# Substitutions in a nanobody against a DUF551 domain-containing protein

The starting design was a 117-residue nanobody modelled against a DUF551 domain-containing protein from Enterobacteriaceae. All structures and binding effects described here were computed, and none was measured.

Target sequence: NPGRFTQPVPVTPDGWISCSERMPDDTKMLLAFSQGQIVAAYWNWVMSPIDYKKYRAFTYLSGNILDDVTHWMPLPEPPQEVNRG

Starting nanobody: QVQLVESGGGLVQAGDSLRLSCAASGRTDSIYLMGWFRQAPGKERERVASINSLIDSIDYADSVKGRFTISRDNAKRTLYLQMNTLKPEDTAVYYCAAADKGRDSYWGQGTQVTVSS

Predicted starting complex, target first:
């Protein structure tokens, strides 16, 4: 029934992944969407300075914590040089 | 800078309750983690309870689960520790601590809790 699908649904552009659906599975550099901005970031291991427990969080490249990330996407693979020698 | 000031410590009997308060002032909007720690003489400082707003987690040490409750009043910038059913082994200096998103830490001066049998 097409009418059942007329409710607004958040639109995620191609390539972006919602944090509510899936989080990154590595610590490679990525693009994060936070508070209306695209930020180069990591999905990083962070150690608390008061009890030394580790947890995952988005960070700026500096290592400082980046909050309010709603979406992320991996960086594209770099251009690949092909050697046919 | 962030300043943390604890209050509410004292001398009580086993089985009593106490409520500790930690008033935070300064640049508090980047704080993501707050907690209570304690240190008894001759022992290492240990985490008692913490609130981590980045991961929406509240943690307690096993020794206090079911007896202590951590809470926060954001309007008053105050962290609380409600300590029920106190035991002599809860005797310690209790510290409030916080961490910010710039990876800095802040500690209060501590408040003494003494539980007599």

Numbering runs sequentially along each chain and follows no antibody scheme. The binder's L33 (CDR1), A97 (CDR3) and framework residues F37 and W107 gathered around target I50, while its A99 and S105 (CDR3) lay against neighboring P49. Binder Y32, L54 and I55 covered target Y55 and I65, and binder K101 and R103 reached along the target loop from S62 to D67. The binder's framework R47 touched target D51, close to the like charge of target K53.

## Candidate 1: Y32T, R103K

Binder Y32 had hydrogen-bonded to target Y55 and packed against Y55 and I65. Binder R103 had touched target G63 and hydrogen-bonded to N64 and the S62 backbone. The pair was predicted to impair binding severely, leaving no reliable pose. Lysine preserved the charge, but that evidently did not suffice alongside loss of the aromatic ring.

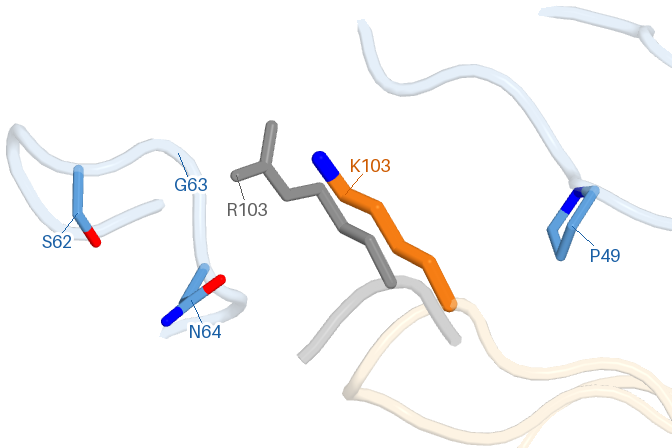
R103K near target S62, G63 and N64, with the old side chain gray, the new one orange and target residues blue. Each close-up shows one of several predicted models, with close polar atoms joined by dashes; some don't hold up in repeat predictions, and the text doesn't count them.

## Candidate 2: K101G, G102Y, R103I

In CDR3, K101 had packed on target I65 and D67, with a backbone-to-backbone hydrogen bond to I65 and a salt bridge to D67. G102 had grazed target N64, and R103 had engaged S62 through N64. The candidate scored far below the start and could not be placed confidently. Removing both basic side chains may have untethered the loop.

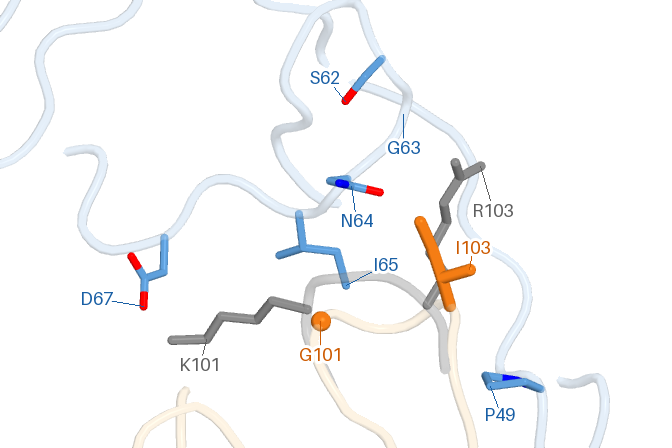
R103I and K101G overlaid on the earlier pose, near target N64, I65 and D67.

## Candidate 3: L33P, N52P, S105N

Binder L33 had packed on target I50, N52 (CDR2) had brushed Y55, and S105 had rested on P49. The predicted effect was strongly negative, with no dependable pose. Proline lacks a backbone NH and could have distorted either CDR.

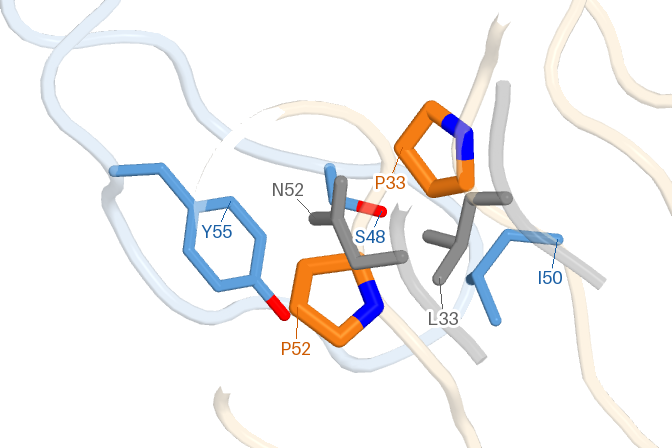
L33P and N52P beside target S48, I50 and Y55.

## Candidate 4: N52F, A97H, S105V

These substitutions enlarged binder residues lying by target Y55, I50 and P49, respectively. They were computed to be highly unfavorable, and the pose became uncertain. Crowding around the target's P49–I50 loop is one possible cause.

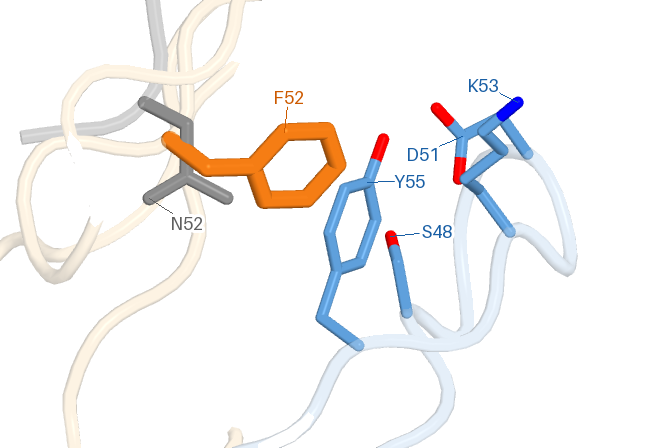
N52F near target D51, K53 and Y55.

## Candidate 5: Y32V, I55F, S105A

Binder Y32 and I55 (CDR2) had both packed on target Y55, and S105 on P49. This candidate scored below the start. V32 only skimmed target Y55 and I65 and lost the hydrogen bond, F55 moved to target W43 and R56, and A105 stayed on P49. Uncovering target Y55 probably cost more than the new packing returned.

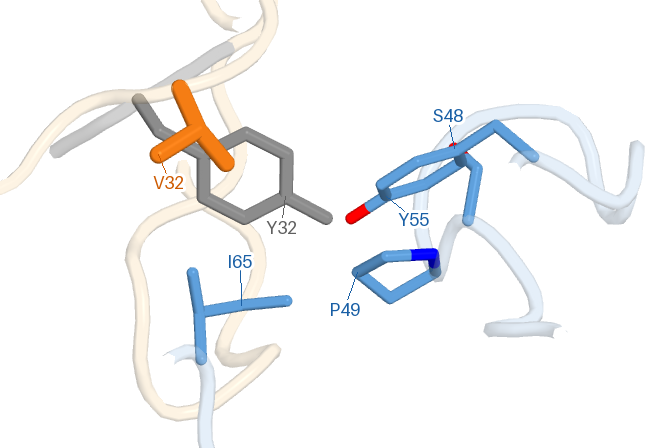
Y32V facing target Y55 and I65.

## Candidate 6: N52R, A99L

Binder N52 had lightly touched target Y55, and A99 had sat against P49. The pair was predicted to destabilize the complex greatly, and no trustworthy pose emerged. Leucine may have overfilled the space by P49, or arginine may have been repelled by target K53.

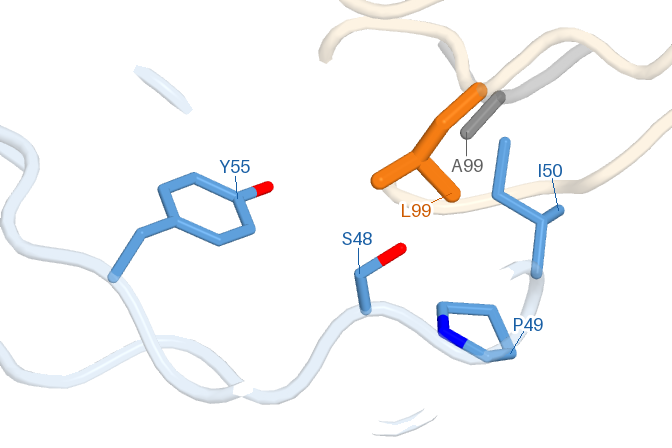
A99L beside target P49 and I50.

## Candidate 7: L54A, I55T, G102I

Binder L54 (CDR2) had packed on target I65 and I55 on Y55, while G102 had grazed N64. The predicted effect was negative. T55 kept its contact and I102 packed on target N64, but A54 scarcely reached A57 and I65. Binder K101 also lost its packing on D67, and R103 shifted from G63 to V46. Thinner nonpolar cover over I65 may have contributed.

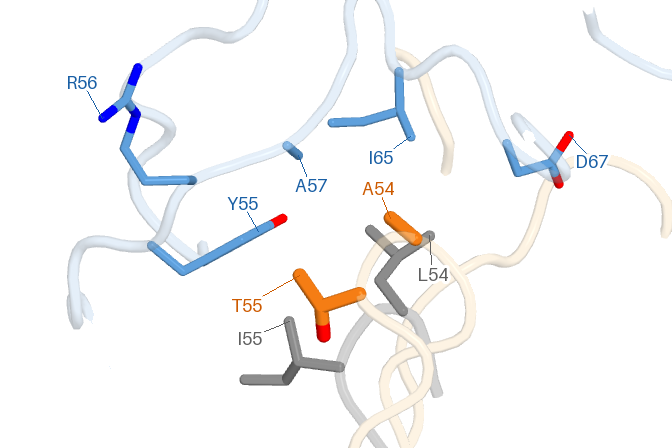
L54A and I55T near target Y55, A57 and I65.

## Candidate 8: A97W, R103T

Binder A97 had touched target I50, and R103 had hydrogen-bonded along the S62–N64 stretch. The candidate scored far below the start, without a credible pose. Tryptophan probably had little room at a site already shared with binder F37 and W107, although R103T was not tested separately.

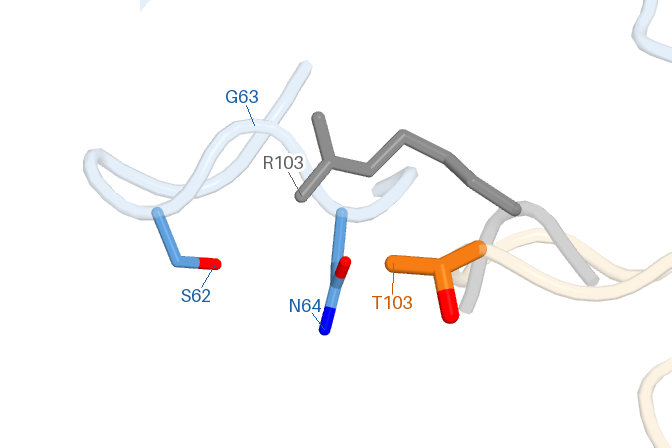
R103T overlaid on the earlier pose, beside target S62, G63 and N64.

## Candidate 9: I55G, K101T

Binder I55 had leaned on target Y55, and K101 had held I65 and D67. Together the substitutions were predicted to impair binding greatly, and the nanobody's placement became unreliable. Glycine offers no side chain for packing and threonine cannot form a salt bridge, so separate parts of the interface may have loosened at once.

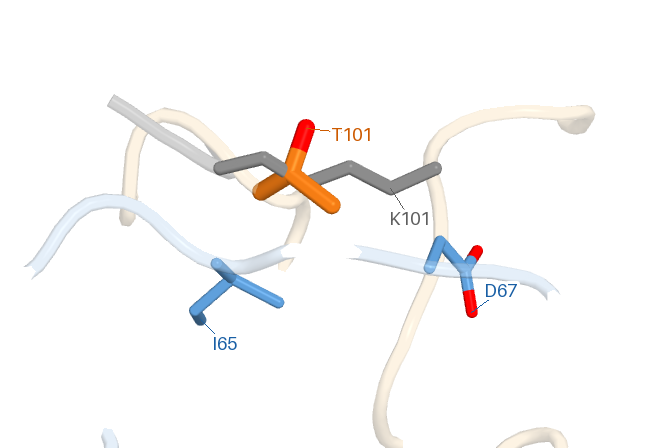
K101T next to target I65 and D67.

## Candidate 10: N52V, I55L, D104F

Binder N52 had brushed target Y55, I55 had packed on it, and D104 (CDR3) had grazed P49. The combination was computed to be very unfavorable, with no settled pose. Those mostly light contacts do not explain so large a change.

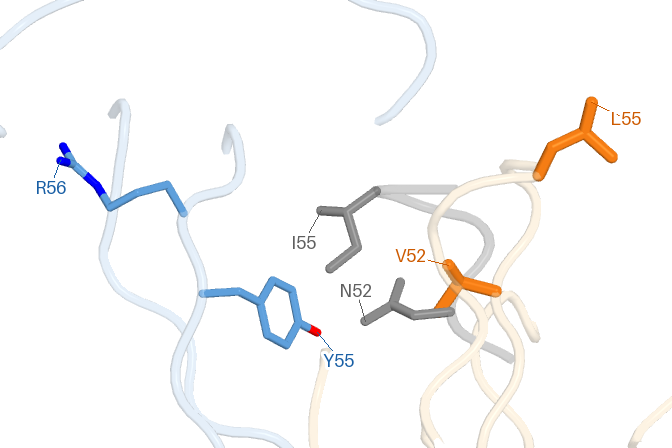
I55L and N52V overlaid on the earlier pose, near target Y55 and R56.

## Candidate 11: N52I, A99S, K101L

Binder N52 had bordered target Y55, A99 had packed on P49, and K101 had paired with D67. The predicted effect was sharply negative, and the pose was again doubtful. Leucine could not replace the salt bridge, and serine brought a polar group to a nonpolar contact, so either may have mattered.

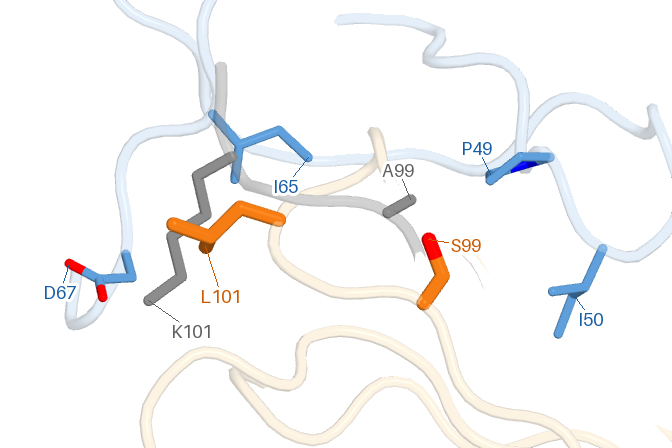
K101L and A99S with target P49, I50, I65 and D67.

## Candidate 12: L54P, A99W, G102V

Binder L54 had covered target I65, A99 had met P49, and G102 had skimmed N64. The set was predicted to destabilize the complex severely and yielded no convincing pose. Bulk at position 99 and reduced backbone freedom in both loops were plausible causes.

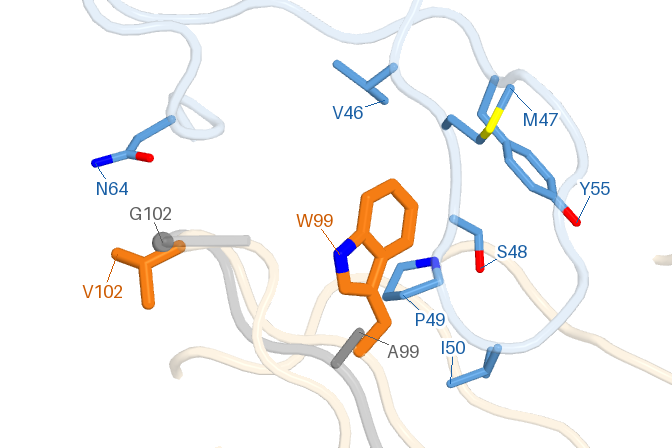
A99W and G102V near target P49, I50 and N64.

## Candidate 13: A99F, G102N

Both substitutions enlarged small CDR3 residues, A99 against target P49 and G102 at the edge of N64. The candidate scored far below the start. F99 packed on target P49 and I50, and N102 hydrogen-bonded to N64. Other binder residues gained contacts around P49 and I50, but Y32 lost target I65, F37 lost D51 and A97 lost I50. The ring seems to have pushed the interface into a poorer arrangement.

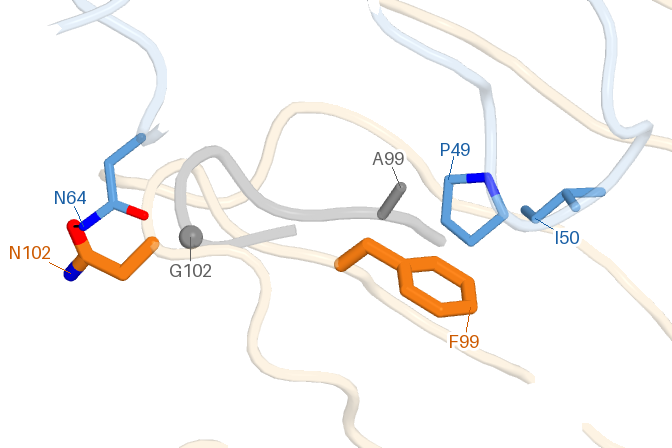
A99F and G102N with target P49, I50 and N64.

## Candidate 14: R103L, S105A

Binder R103 had made polar contacts with target S62 and N64, and S105 had lain on P49. The pair was predicted to improve binding and became the running best. L103 traded the hydrogen bonds for packing on target V46 and I65, while A105 remained on P49. Burying nonpolar surface may have paid better than exposed hydrogen bonds, though neither substitution was tested alone.

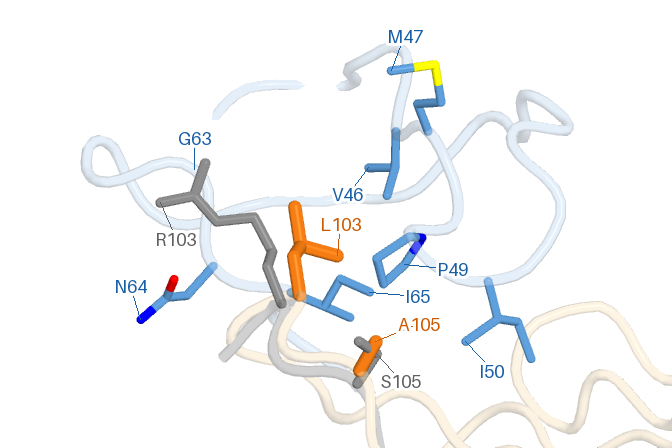
R103L and S105A near target V46, P49 and I65.

## Candidate 15: Y32L, A105W

In the running best, binder Y32 packed on target I65 and A105 on P49. Replacing them was computed to be strongly unfavorable, and no reliable pose remained. Tryptophan was probably too large beside P49, and leucine lacked tyrosine's broad, flat face.

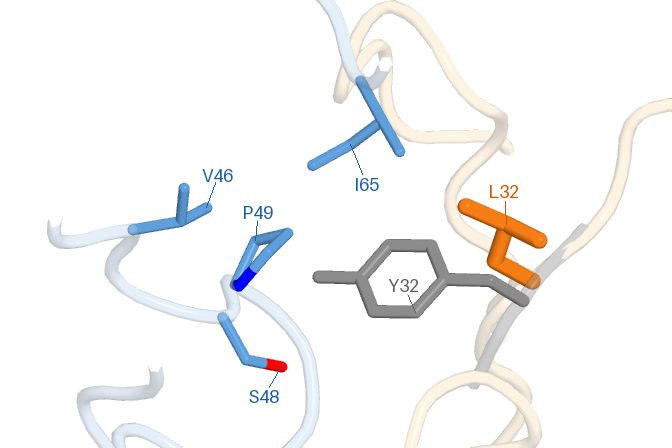
Y32L near target V46, S48 and I65.

## Candidate 16: Y32W, L103N, D104E

Binder Y32 had packed on target I65, L103 on V46 and I65, and D104 had grazed P49. This candidate scored above the running best and replaced it, with A105 carried along. W32 spanned target S48, Y55 and I65, and N103 packed on P49 and hydrogen-bonded to the M47 backbone. E104 still only brushed P49. Binder L33 gained target Y55, while binder R47 lost D51. The wider ring and the backbone hydrogen bond may both have helped.

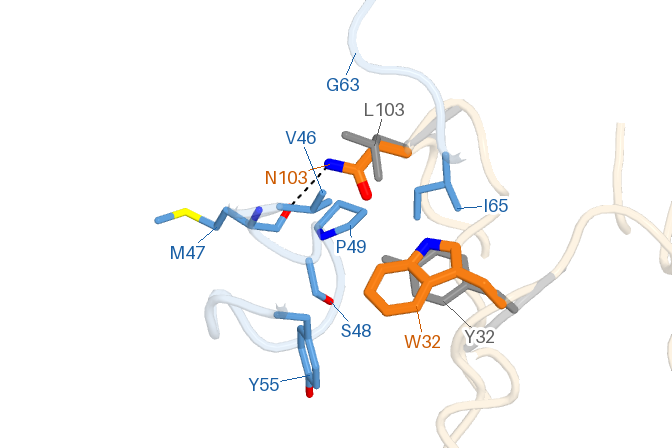
Y32W and L103N among target M47, S48, P49, Y55 and I65.

## Candidate 17: L33Y, L54F

Binder L33 had packed on target I50 and Y55, and L54 on I65. The aromatic pair was predicted to impair binding greatly relative to the running best. Y33 added target S48 and D51, hydrogen-bonding to the latter, and F54 added A57. However, binder K101 lost its backbone hydrogen bond to I65, suggesting that the extra bulk displaced CDR3.

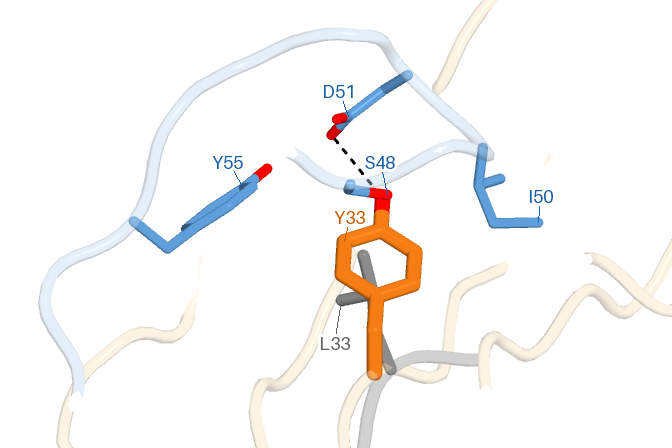
L33Y with target S48, I50, D51 and Y55.

## Candidate 18: L33K, K101H, G102I

Binder L33 had covered target I50 and Y55, K101 had formed the D67 salt bridge, and G102 had skimmed N64. The predicted effect against the running best was negative. K33 gained a salt bridge to target D51 and a hydrogen bond to Y55, and I102 packed on N64. H101 kept the backbone hydrogen bond but lost the salt bridge. The new ion pair apparently did not compensate, perhaps because burying charge near I50 is costly.

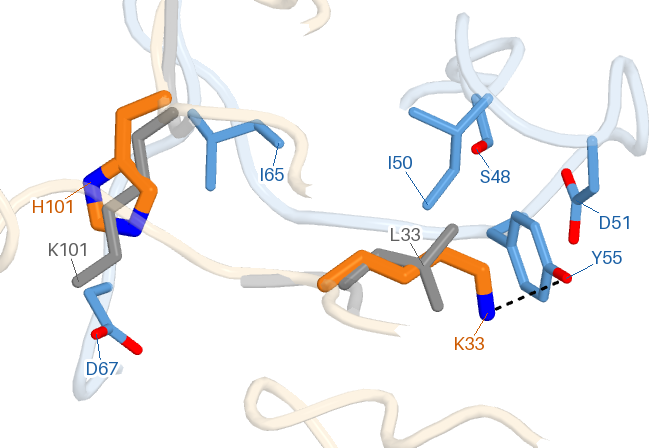
L33K and K101H near target I50, D51, Y55 and D67.

## Candidate 19: W32H, L54I, N103M

Binder W32 had spanned target S48, Y55 and I65, L54 had touched I65, and N103 had bonded to the M47 backbone. The candidate scored below the running best. H32 exchanged its packing for a hydrogen bond to target D67, I54 touched Y55 and I65, and M103 packed on S48, P49 and I65 without the backbone bond. Binder L33 also slipped off I50 and Y55. The added contacts probably could not make up for these losses.

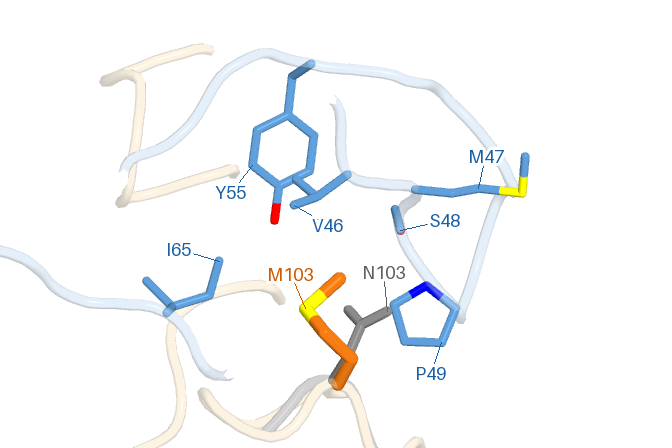
N103M near target M47, S48, P49 and I65.

## The final design

Candidate 16 was the best overall, carrying Y32W, R103N, D104E and S105A relative to the start. It scored far above the starting design, and its interface was predicted with confidence.

Final nanobody: QVQLVESGGGLVQAGDSLRLSCAASGRTDSIWLMGWFRQAPGKERERVASINSLIDSIDYADSVKGRFTISRDNAKRTLYLQMNTLKPEDTAVYYCAAADKGNEAYWGQGTQVTVSS

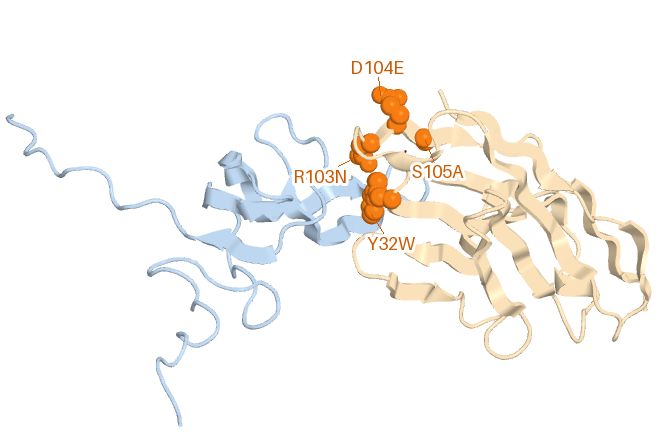
The final complex, with the target pale blue, the binder pale orange and side chains that differ from the start as orange spheres.

## What this target wants from a binder

The predictions favor a close nonpolar fit around target P49 and I50, supplied by binder L33, F37 and W107 and by alanines at 97, 99 and 105. They also favor a large aromatic at binder position 32, with tryptophan bridging target S48, Y55 and I65, and leucine at 54 helping to cover I65.

Among polar contacts, they favor binder K101, which joins a backbone hydrogen bond to target I65 with a salt bridge to D67. Position 103 needed no positive charge: leucine and asparagine each appeared in candidates with improved predicted binding, the latter bonding to the target's M47 backbone. E104 made little contact, so its contribution is unclear.

The predictions argue against bulk at binder positions 97, 99 and 105, smaller residues at 32, prolines in CDR1 or CDR2, and replacement of L33 or K101. Every candidate that changed binder N52 or G102 also scored lower, despite their light contacts. Because substitutions always came in groups, these preferences are inferences. Extra contacts were not enough to improve predicted binding when they came at the expense of the established fit.